The surface this antibody covers is mostly helical. It lies on a bacterial FeS-binding protein and takes in a stretch displaying tyrosine, histidine and arginine side chains, the loop that follows it, and part of a second helix.

The target sequence is: MKKRIYLTYPKEQVKEPLLYHVGRLFKVVTNIRQASVSDKIGLVALELDGEPDEIDKAIKYLIDKGVKVEPIELDIIE

The starting antibody, a pair of heavy-chain and light-chain variable domains, is: VH: EVQLVESGGGLVQPGGSLRLSCAASGFTFSSYGMNWVRQAPGKGLEWVSYIKSDGSVIYYADSVKGRFTISRDNAKNSLYLQMNSLRAEDTAVYYCARDEILLKKGEPFPVIDYWGQGTLVTVSS VL: DIVMTQSPLSLPVTPGEPASISCRSSQSLRLSDVLTLLDWYLQKPGQSPQLLIYLVSDRASGVPDRFSGSGSGTDFTLKISRVEAEDVGVYYCMQDFFLPTFGQGTRLEIK

The predicted pose of the binder on its target:
């Protein structure tokens, strides 16, 4: 299963360490999607590929570390 | 009992290549991440590379990036390090080491818990 | 890279006496309220490294309770309450907050 999410980090210095740990700790493959978010500090578009329960554990881990996690869904354009 | 046995070390000239192997036994190899760590003679420890249990995530130290390639064969319970463009500063004992995931109050974290005996690589003219 | 600095680099000790080794990181190793990613290794003469302490203060399996670790986000201490002959070797602190790095090592010797 592939799931795409936006991440907003509480501190810049934990961005690389948290992604590093997610990749080591859970049975998911992470892919940074540069085309959608590269212009904003503290915001990353990430793709998680793995079993649904492992993706959920990875997302919970990020939330518990203070990362704001938003699913990439159909947006309402204003 | 967990066992990690490195092999493939030897004497090689600068610019040469060498392939290290690590044979694992006593645990389910495909369930664990693995590391290479080296130690130059009379010097301290230097982490070299990491590979995830399924091979999908790989990291390298900057000092070896682009020259070394970590890989694994889970069917053969084996870890590998292909070393190209070797330099004198790569002279070291190379250890393979197991990456274990533990929990503290429900939070997962990794530790390097078991190390092999090491294999010596000497890069000399 | 996160720089790990140990002191002293050489530590001669009389058997039965306490020993203390300091480790300092160039940045905080605290990932959460629970996780500070600082580990200690012992490399005895002629042997490969072995895990001694993880998460600052938790002893690895089989490690005697005369070994204790403490510290904060950047300053860490390993203590041996009574040094025995089998404790001789080089002690390394290591961070795994990001791409692992080791301290220079502290050589503990019996004088």
């Amino acid at each position: 299963m592939k799931k795409r999410i936006y991440l907003t980090y509480p501190k810049e210095q934990v961005k690389e360490p948290l992604l590093y740990h997610v990749g080591r700790l859970f049975k998911v493959v992470t892919n940074i999607r540069q085309a959608s978010v590269s212009d904003k500090i503290g915001l990353v578009a990430l793709e998680l590929d793995g079993e649904p329960d492992e993706i959920d554990k990875a997302i919970k881990y990020l939330i518990d570390k203070g990362v704001k996690v938003e699913p990439i869904e159909l947006d309402i354009i204003e | 009992e967990v066992q990690l046995v490195e092999s493939g070390g030897g004497l090689v000239q600068p610019g040469g290549s060498l392939r290290l192997s690590c044979a694992a036994s006593g645990f389910t190899f495909s369930s664990y991440g693995m590391n290479w760590v080296r130690q130059a003679p009379g010097k301290g420890l230097e982490w070299v590379s990491y590979i995830k249990s399924d091979g999908s995530v790989i990291y390298y130290a900057d000092s070896v990036k682009g020259r070394f390639t970590i890989s694994r064969d889970n069917a053969k319970n084996s870890l590998y390090l292909q070393m190209n463009s070797l330099r004198a500063e790569d002279t070291a004992v190379y250890y393979c080491a197991r990456d274990e995931i533990l929990l503290k109050k429900g939070e997962p974290f990794p530790v390097i818990d078991y190390w092999g005996q090491g294999t010596l690589v000497t890069v000399s003219s | 890279d996160i720089v790990m600095t140990q002191s002293p680099l050489s530590l001669p000790v009389t058997p039965g006496e306490p020993a203390s080794i300091s480790c300092r990181s160039s940045q905080s190793l605290r990932l959460s309220d629970v996780l500070t990613l600082l580990d200690w290794y012992l490399q005895k003469p002629g042997q490969s490294p072995q895990l001694l302490i993880y998460l600052v203060s938790d002893r690895a399996s089989g490690v005697p309770d005369r070994f204790s670790g403490s510290g904060s986000g950047t300053d860490f201490t390993l203590k041996i309450s009574r040094v025995e002959a089998e404790d001789v070797g080089v002690y390394y602190c290591m961070q795994d907050f990001f791409l692992p790095t080791f301290g220079q090592g502290t050589r503990l010797e019996i004088k």

Residues are numbered sequentially along each chain, not by an antibody convention. All structures and outcomes here come from computation, with nothing measured at the bench. Each design mutates the best sequence so far, called the template, and is compared with it.

The first design changes heavy-chain proline 108 to isoleucine and light-chain aspartate 96 to tryptophan, and it ranks far lower. In the template, Pro108 rests against target Leu25 and Tyr61, while Asp96 forms a salt bridge with target Arg24 and hydrogen bonds with target Tyr20 and, through backbone, His21. The mutant cannot be placed reliably on the target, so its contacts are unknown. Replacing a well-connected acid with a bulky ring is a plausible cause, but either mutation could be responsible.

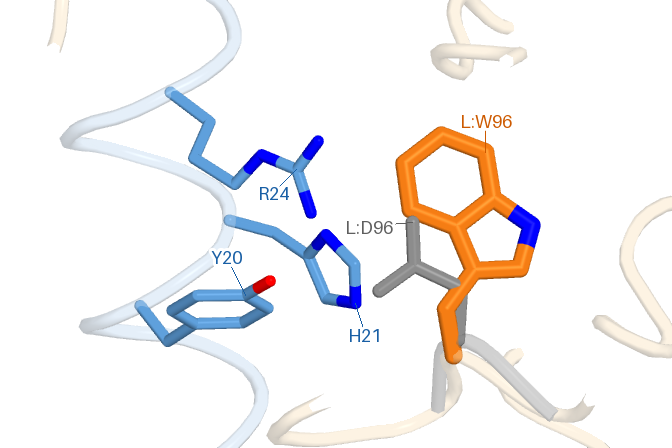
Light-chain aspartate 96 to tryptophan, with the old side chain gray, the new one orange, and target Tyr20, His21 and Arg24 blue. Throughout, dashed lines are the polar contacts of just the one model drawn; the discussion ignores those that don't recur across predictions.

Mutating heavy-chain tyrosine 59 to tryptophan along with light-chain leucine 99 to valine is predicted to be harmful. Both original residues press against target Tyr20. Enlarging one and shortening the other may spoil the fit around that ring, though there is no dependable model of the new complex to check.

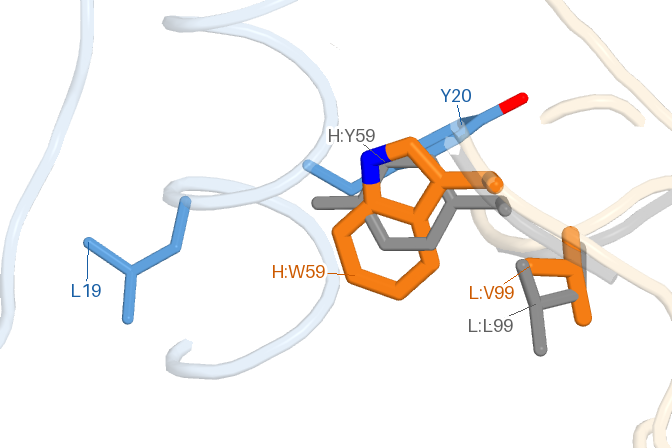
Heavy-chain tyrosine 59 to tryptophan and light-chain leucine 99 to valine, beside target Leu19 and Tyr20.

Heavy-chain valine 57 to proline is predicted to be harmless, but brings no gain and is not kept. Either compact side chain sits against target Gly23. Elsewhere, heavy-chain Lys52 loses its hydrogen bond to the target Val28 backbone, heavy-chain Pro108 leaves target Tyr61, and light-chain Leu31 leaves target Leu18, all without an evident net cost.

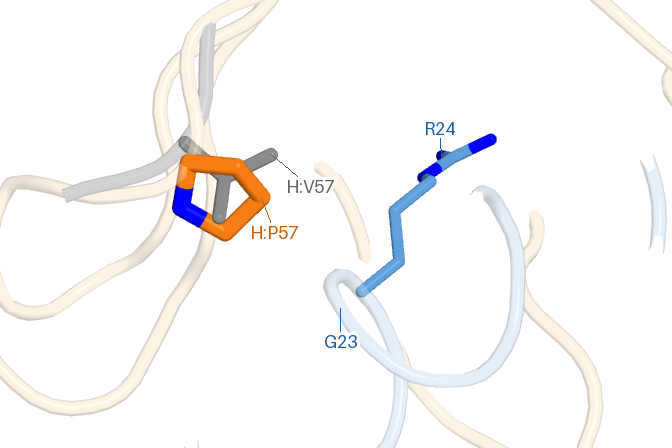
Heavy-chain valine 57 to proline, next to target Gly23 and Arg24.

Changing light-chain phenylalanine 97 to alanine is expected to hurt. The phenyl ring lies against target Pro17, and the residue makes a backbone hydrogen bond with target His21. No trustworthy binding position emerges for the mutant. Alanine could in principle keep the backbone bond, so the missing ring is the likelier problem.

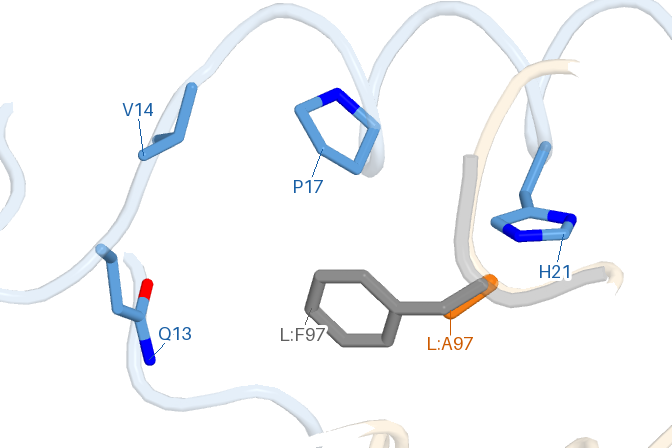
Light-chain phenylalanine 97 to alanine, with target Gln13, Val14, Pro17 and His21.

With heavy-chain glutamate 107 to aspartate, the design ranks higher and becomes the template. Both acids form a salt bridge with target Lys65, so the contacts alone do not explain the gain. Aspartate is one carbon shorter and may give up less flexibility when it pairs with the lysine.

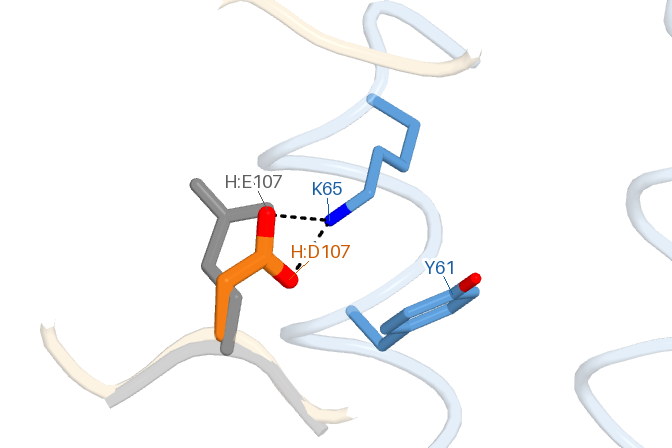
Heavy-chain glutamate 107 to aspartate, near target Tyr61 and Lys65.

Combining heavy-chain tyrosine 59 to phenylalanine with light-chain phenylalanine 97 to proline is expected to give a much weaker binder. The first mutation removes a hydroxyl from a ring that touches target Tyr20. The second removes the aromatic ring against target Pro17 and constrains a backbone that hydrogen bonds with target His21. The alanine result makes proline the natural suspect, but the mutations are not separated and the modelled complex is too uncertain to read.

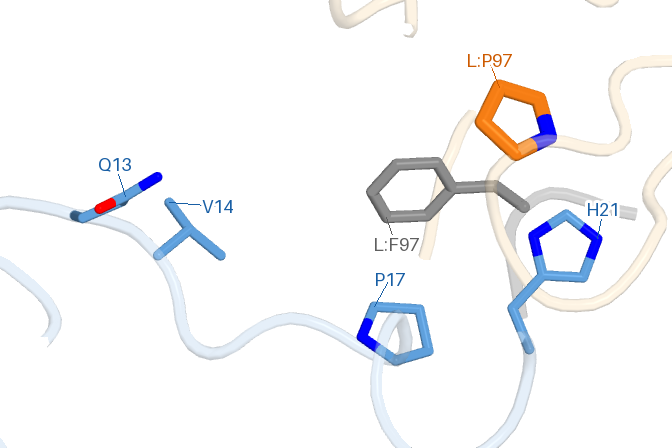
Light-chain phenylalanine 97 to proline, with target Gln13, Val14, Pro17 and His21.

Light-chain phenylalanine 97 to tyrosine ranks about level with the template, which stays as it is. Tyrosine preserves both the contact with target Pro17 and the backbone hydrogen bond with target His21. Aromatic faces often sit well against proline, and the ring seems to be what matters here.

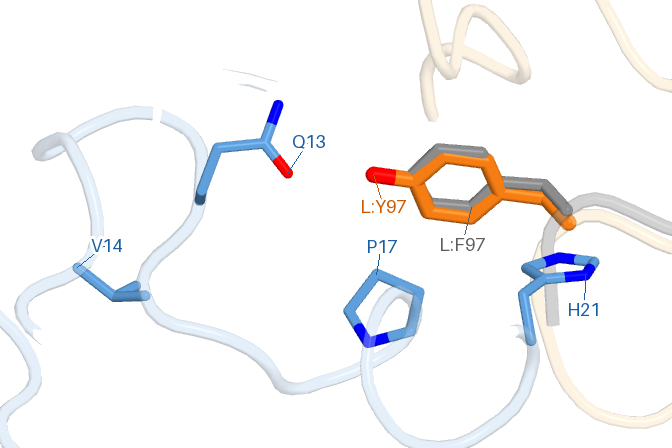
Light-chain phenylalanine 97 to tyrosine, with target Gln13, Val14, Pro17 and His21.

Heavy-chain proline 110 to serine is predicted to be helpful and is carried forward. Proline leans on target His21 and Arg24, whereas serine trades those contacts for a hydrogen bond to Arg24. That arginine already pairs with heavy-chain Asp99 and light-chain Asp96, and a hydroxyl may satisfy more of its polar end. Freeing the loop from proline's rigidity could also contribute.

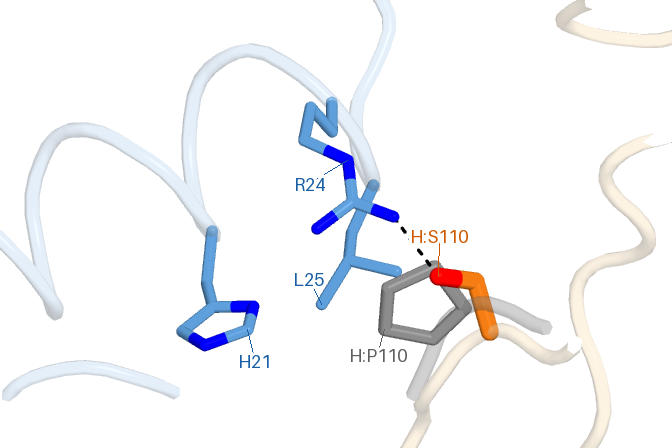
Heavy-chain proline 110 to serine, beside target His21, Arg24 and Leu25.

Mutating light-chain leucine 31 to lysine is expected to hurt badly. In the current template, the leucine nestles against target Leu18, His21 and Lys65. The mutant yields no reliable complex, but a likely reason is that it puts a positive charge in a partly greasy spot, close to the target's own lysine.

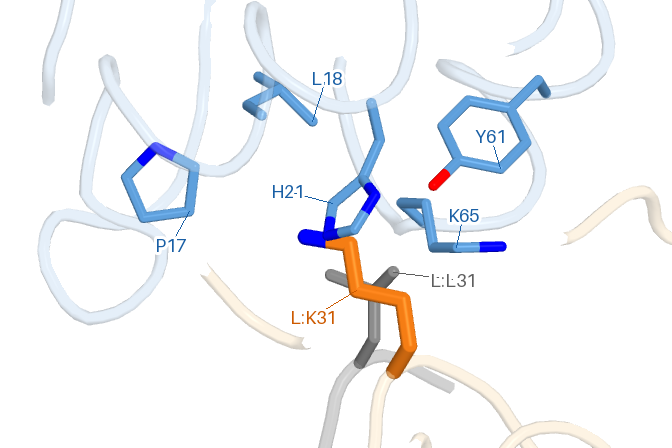
Light-chain leucine 31 to lysine, among target Pro17, Leu18, His21, Tyr61 and Lys65.

A design pairing light-chain phenylalanine 97 to tyrosine with light-chain leucine 99 to glycine ranks lower. Tyr97 keeps the contacts with target Pro17 and His21, but Gly99 only grazes target Tyr20, where leucine sat snugly. Heavy-chain Tyr59 gains a hydrogen bond to the target Tyr20 backbone and a contact with target Arg24, while light-chain Leu31 loses target Leu18. Since tyrosine alone was neutral on an earlier template, the missing leucine side chain probably explains the drop.

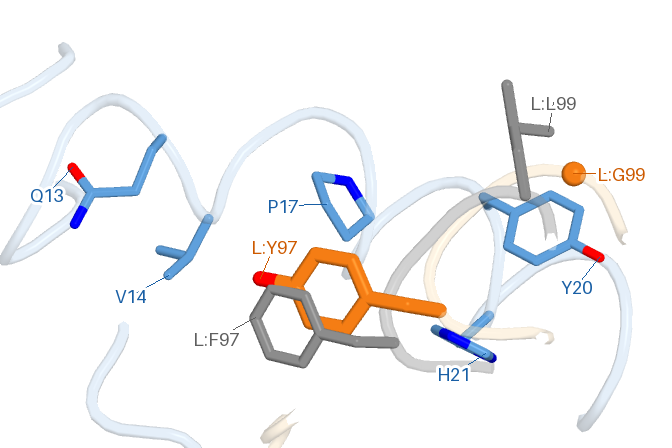
Light-chain phenylalanine 97 to tyrosine and leucine 99 to glycine, near target Pro17, Tyr20 and His21.

Light-chain leucine 31 to methionine is predicted to be harmless, and the template keeps its leucine. Methionine reaches the same target residues, Leu18, His21 and Lys65. It is long and flexible like lysine but uncharged, which supports the idea that charge was lysine's problem.

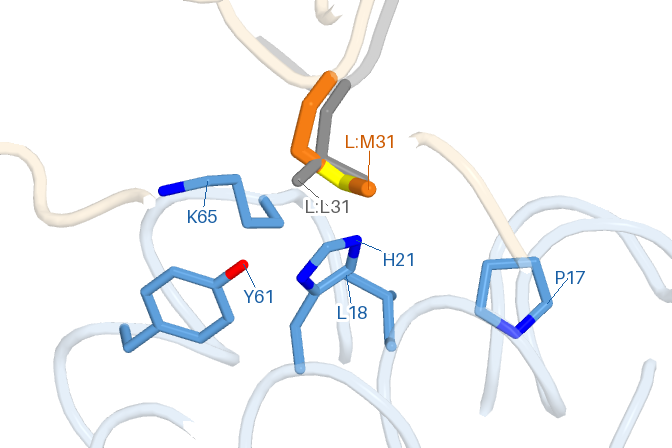
Light-chain leucine 31 to methionine, among target Pro17, Leu18, His21, Tyr61 and Lys65.

Tried alone on the template that carries heavy-chain Ser110, light-chain phenylalanine 97 to tyrosine ranks about the same and is not adopted. Its contacts with target Pro17 and His21 are unchanged. This is the background used for the tyrosine and glycine pair, so it strengthens the case that glycine caused that loss.

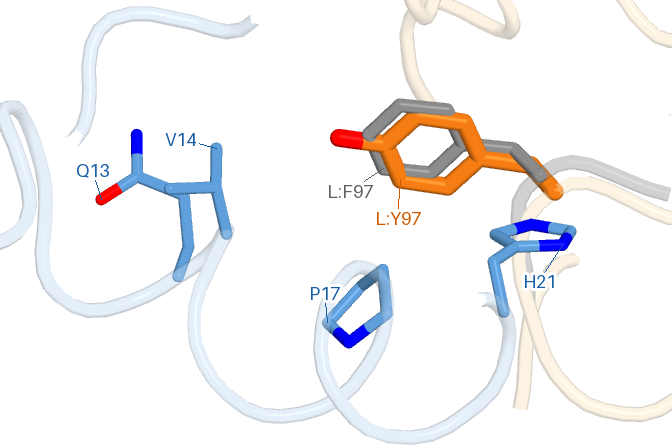
Light-chain phenylalanine 97 to tyrosine, facing target Gln13, Val14, Pro17 and His21.

Heavy-chain lysine 52 to arginine, together with heavy-chain serine 56 to leucine, is expected to help, and both enter the template. Before the change, Lys52 touches target Gly23 and hydrogen bonds to the backbone of Gly23 and Phe26. Arginine keeps those bonds, reaches the target Val28 backbone as lysine did in the starting design, and now lies against target Arg24 and Lys27. Its broad guanidinium group suits a cluster of backbone carbonyls. Ser56 has no steady contact, and Leu56 merely brushes target Val29. The contacts point toward arginine, but neither mutation is tested alone, so the gain belongs to the pair.

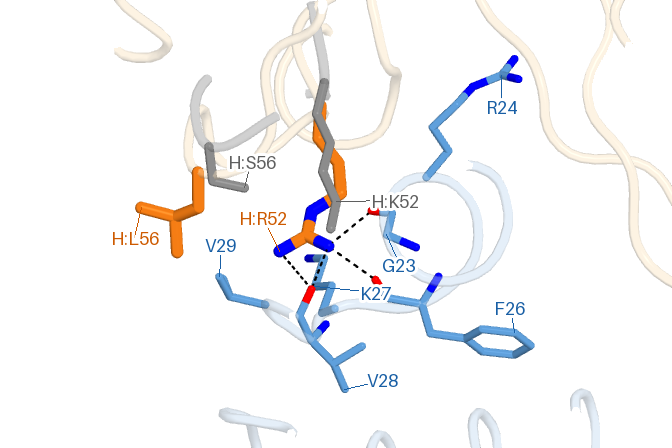
Heavy-chain lysine 52 to arginine and serine 56 to leucine, with target Gly23, Arg24, Phe26, Lys27, Val28 and Val29.

On this updated template, light-chain phenylalanine 97 to tyrosine is again predicted to be neutral, and phenylalanine stays. Either residue meets target Pro17 and makes the backbone hydrogen bond with target His21. The extra hydroxyl appears to find no useful partner.

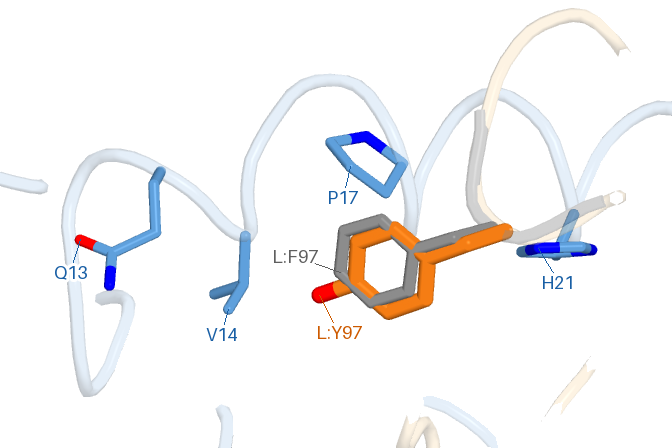
Light-chain phenylalanine 97 to tyrosine, alongside target Gln13, Val14, Pro17 and His21.

Heavy-chain serine 110 to threonine ranks about equal, so serine is retained. Threonine keeps the hydrogen bond to target Arg24 and also rests against that residue. The added contact brings no clear benefit, suggesting that the shared hydroxyl is the useful feature.

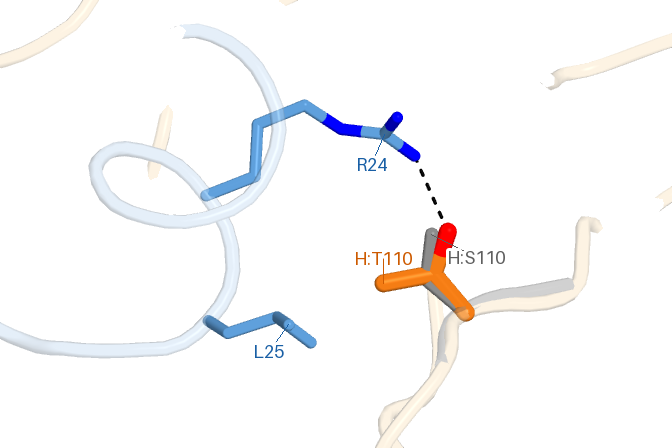
Heavy-chain serine 110 to threonine, next to target Arg24 and Leu25.

The best design overall carries four heavy-chain mutations: lysine 52 to arginine, serine 56 to leucine, glutamate 107 to aspartate and proline 110 to serine. It ranks far higher than the starting antibody, and its interface is modelled with confidence.

Its sequence is: VH: EVQLVESGGGLVQPGGSLRLSCAASGFTFSSYGMNWVRQAPGKGLEWVSYIRSDGLVIYYADSVKGRFTISRDNAKNSLYLQMNSLRAEDTAVYYCARDEILLKKGDPFSVIDYWGQGTLVTVSS VL: DIVMTQSPLSLPVTPGEPASISCRSSQSLRLSDVLTLLDWYLQKPGQSPQLLIYLVSDRASGVPDRFSGSGSGTDFTLKISRVEAEDVGVYYCMQDFFLPTFGQGTRLEIK

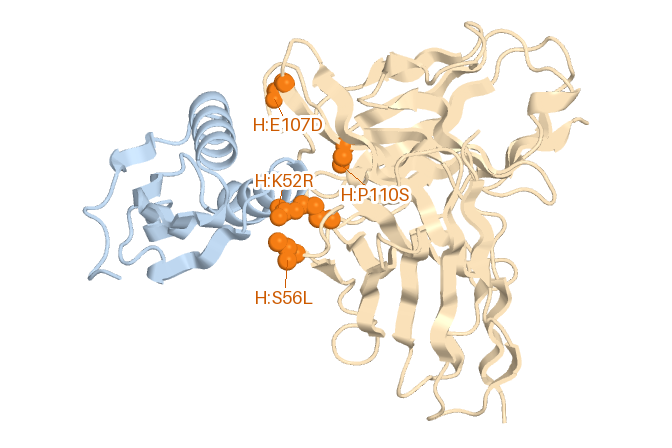
The final complex, with the target pale blue, the antibody pale orange, and side chains that differ from the start as orange spheres.

For this target, the predictions favor polar partners for the charged side chains. Target Arg24 is held by acids at heavy-chain 99 and light-chain 96, the ring of heavy-chain Tyr50, and a small hydroxyl residue, serine or threonine, at heavy-chain 110. Target Lys65 takes an acid at heavy-chain 107, with aspartate preferred to glutamate. The target backbone at Gly23, Phe26 and Val28 suits a long hydrogen bond donor at heavy-chain 52, where arginine is favored in combination with heavy-chain Leu56.

Around these, the predictions favor keeping the nonpolar contacts: phenylalanine or tyrosine at light-chain 97 against target Pro17, leucine or methionine at light-chain 31 against target Leu18 and His21, and light-chain Leu99 with heavy-chain Tyr59 against target Tyr20. They argue against lysine at light-chain 31, losing the aromatic ring at light-chain 97 and trimming light-chain Leu99. Replacements of light-chain Asp96, heavy-chain Pro108 and heavy-chain Tyr59 also look risky, although each appears only alongside another mutation.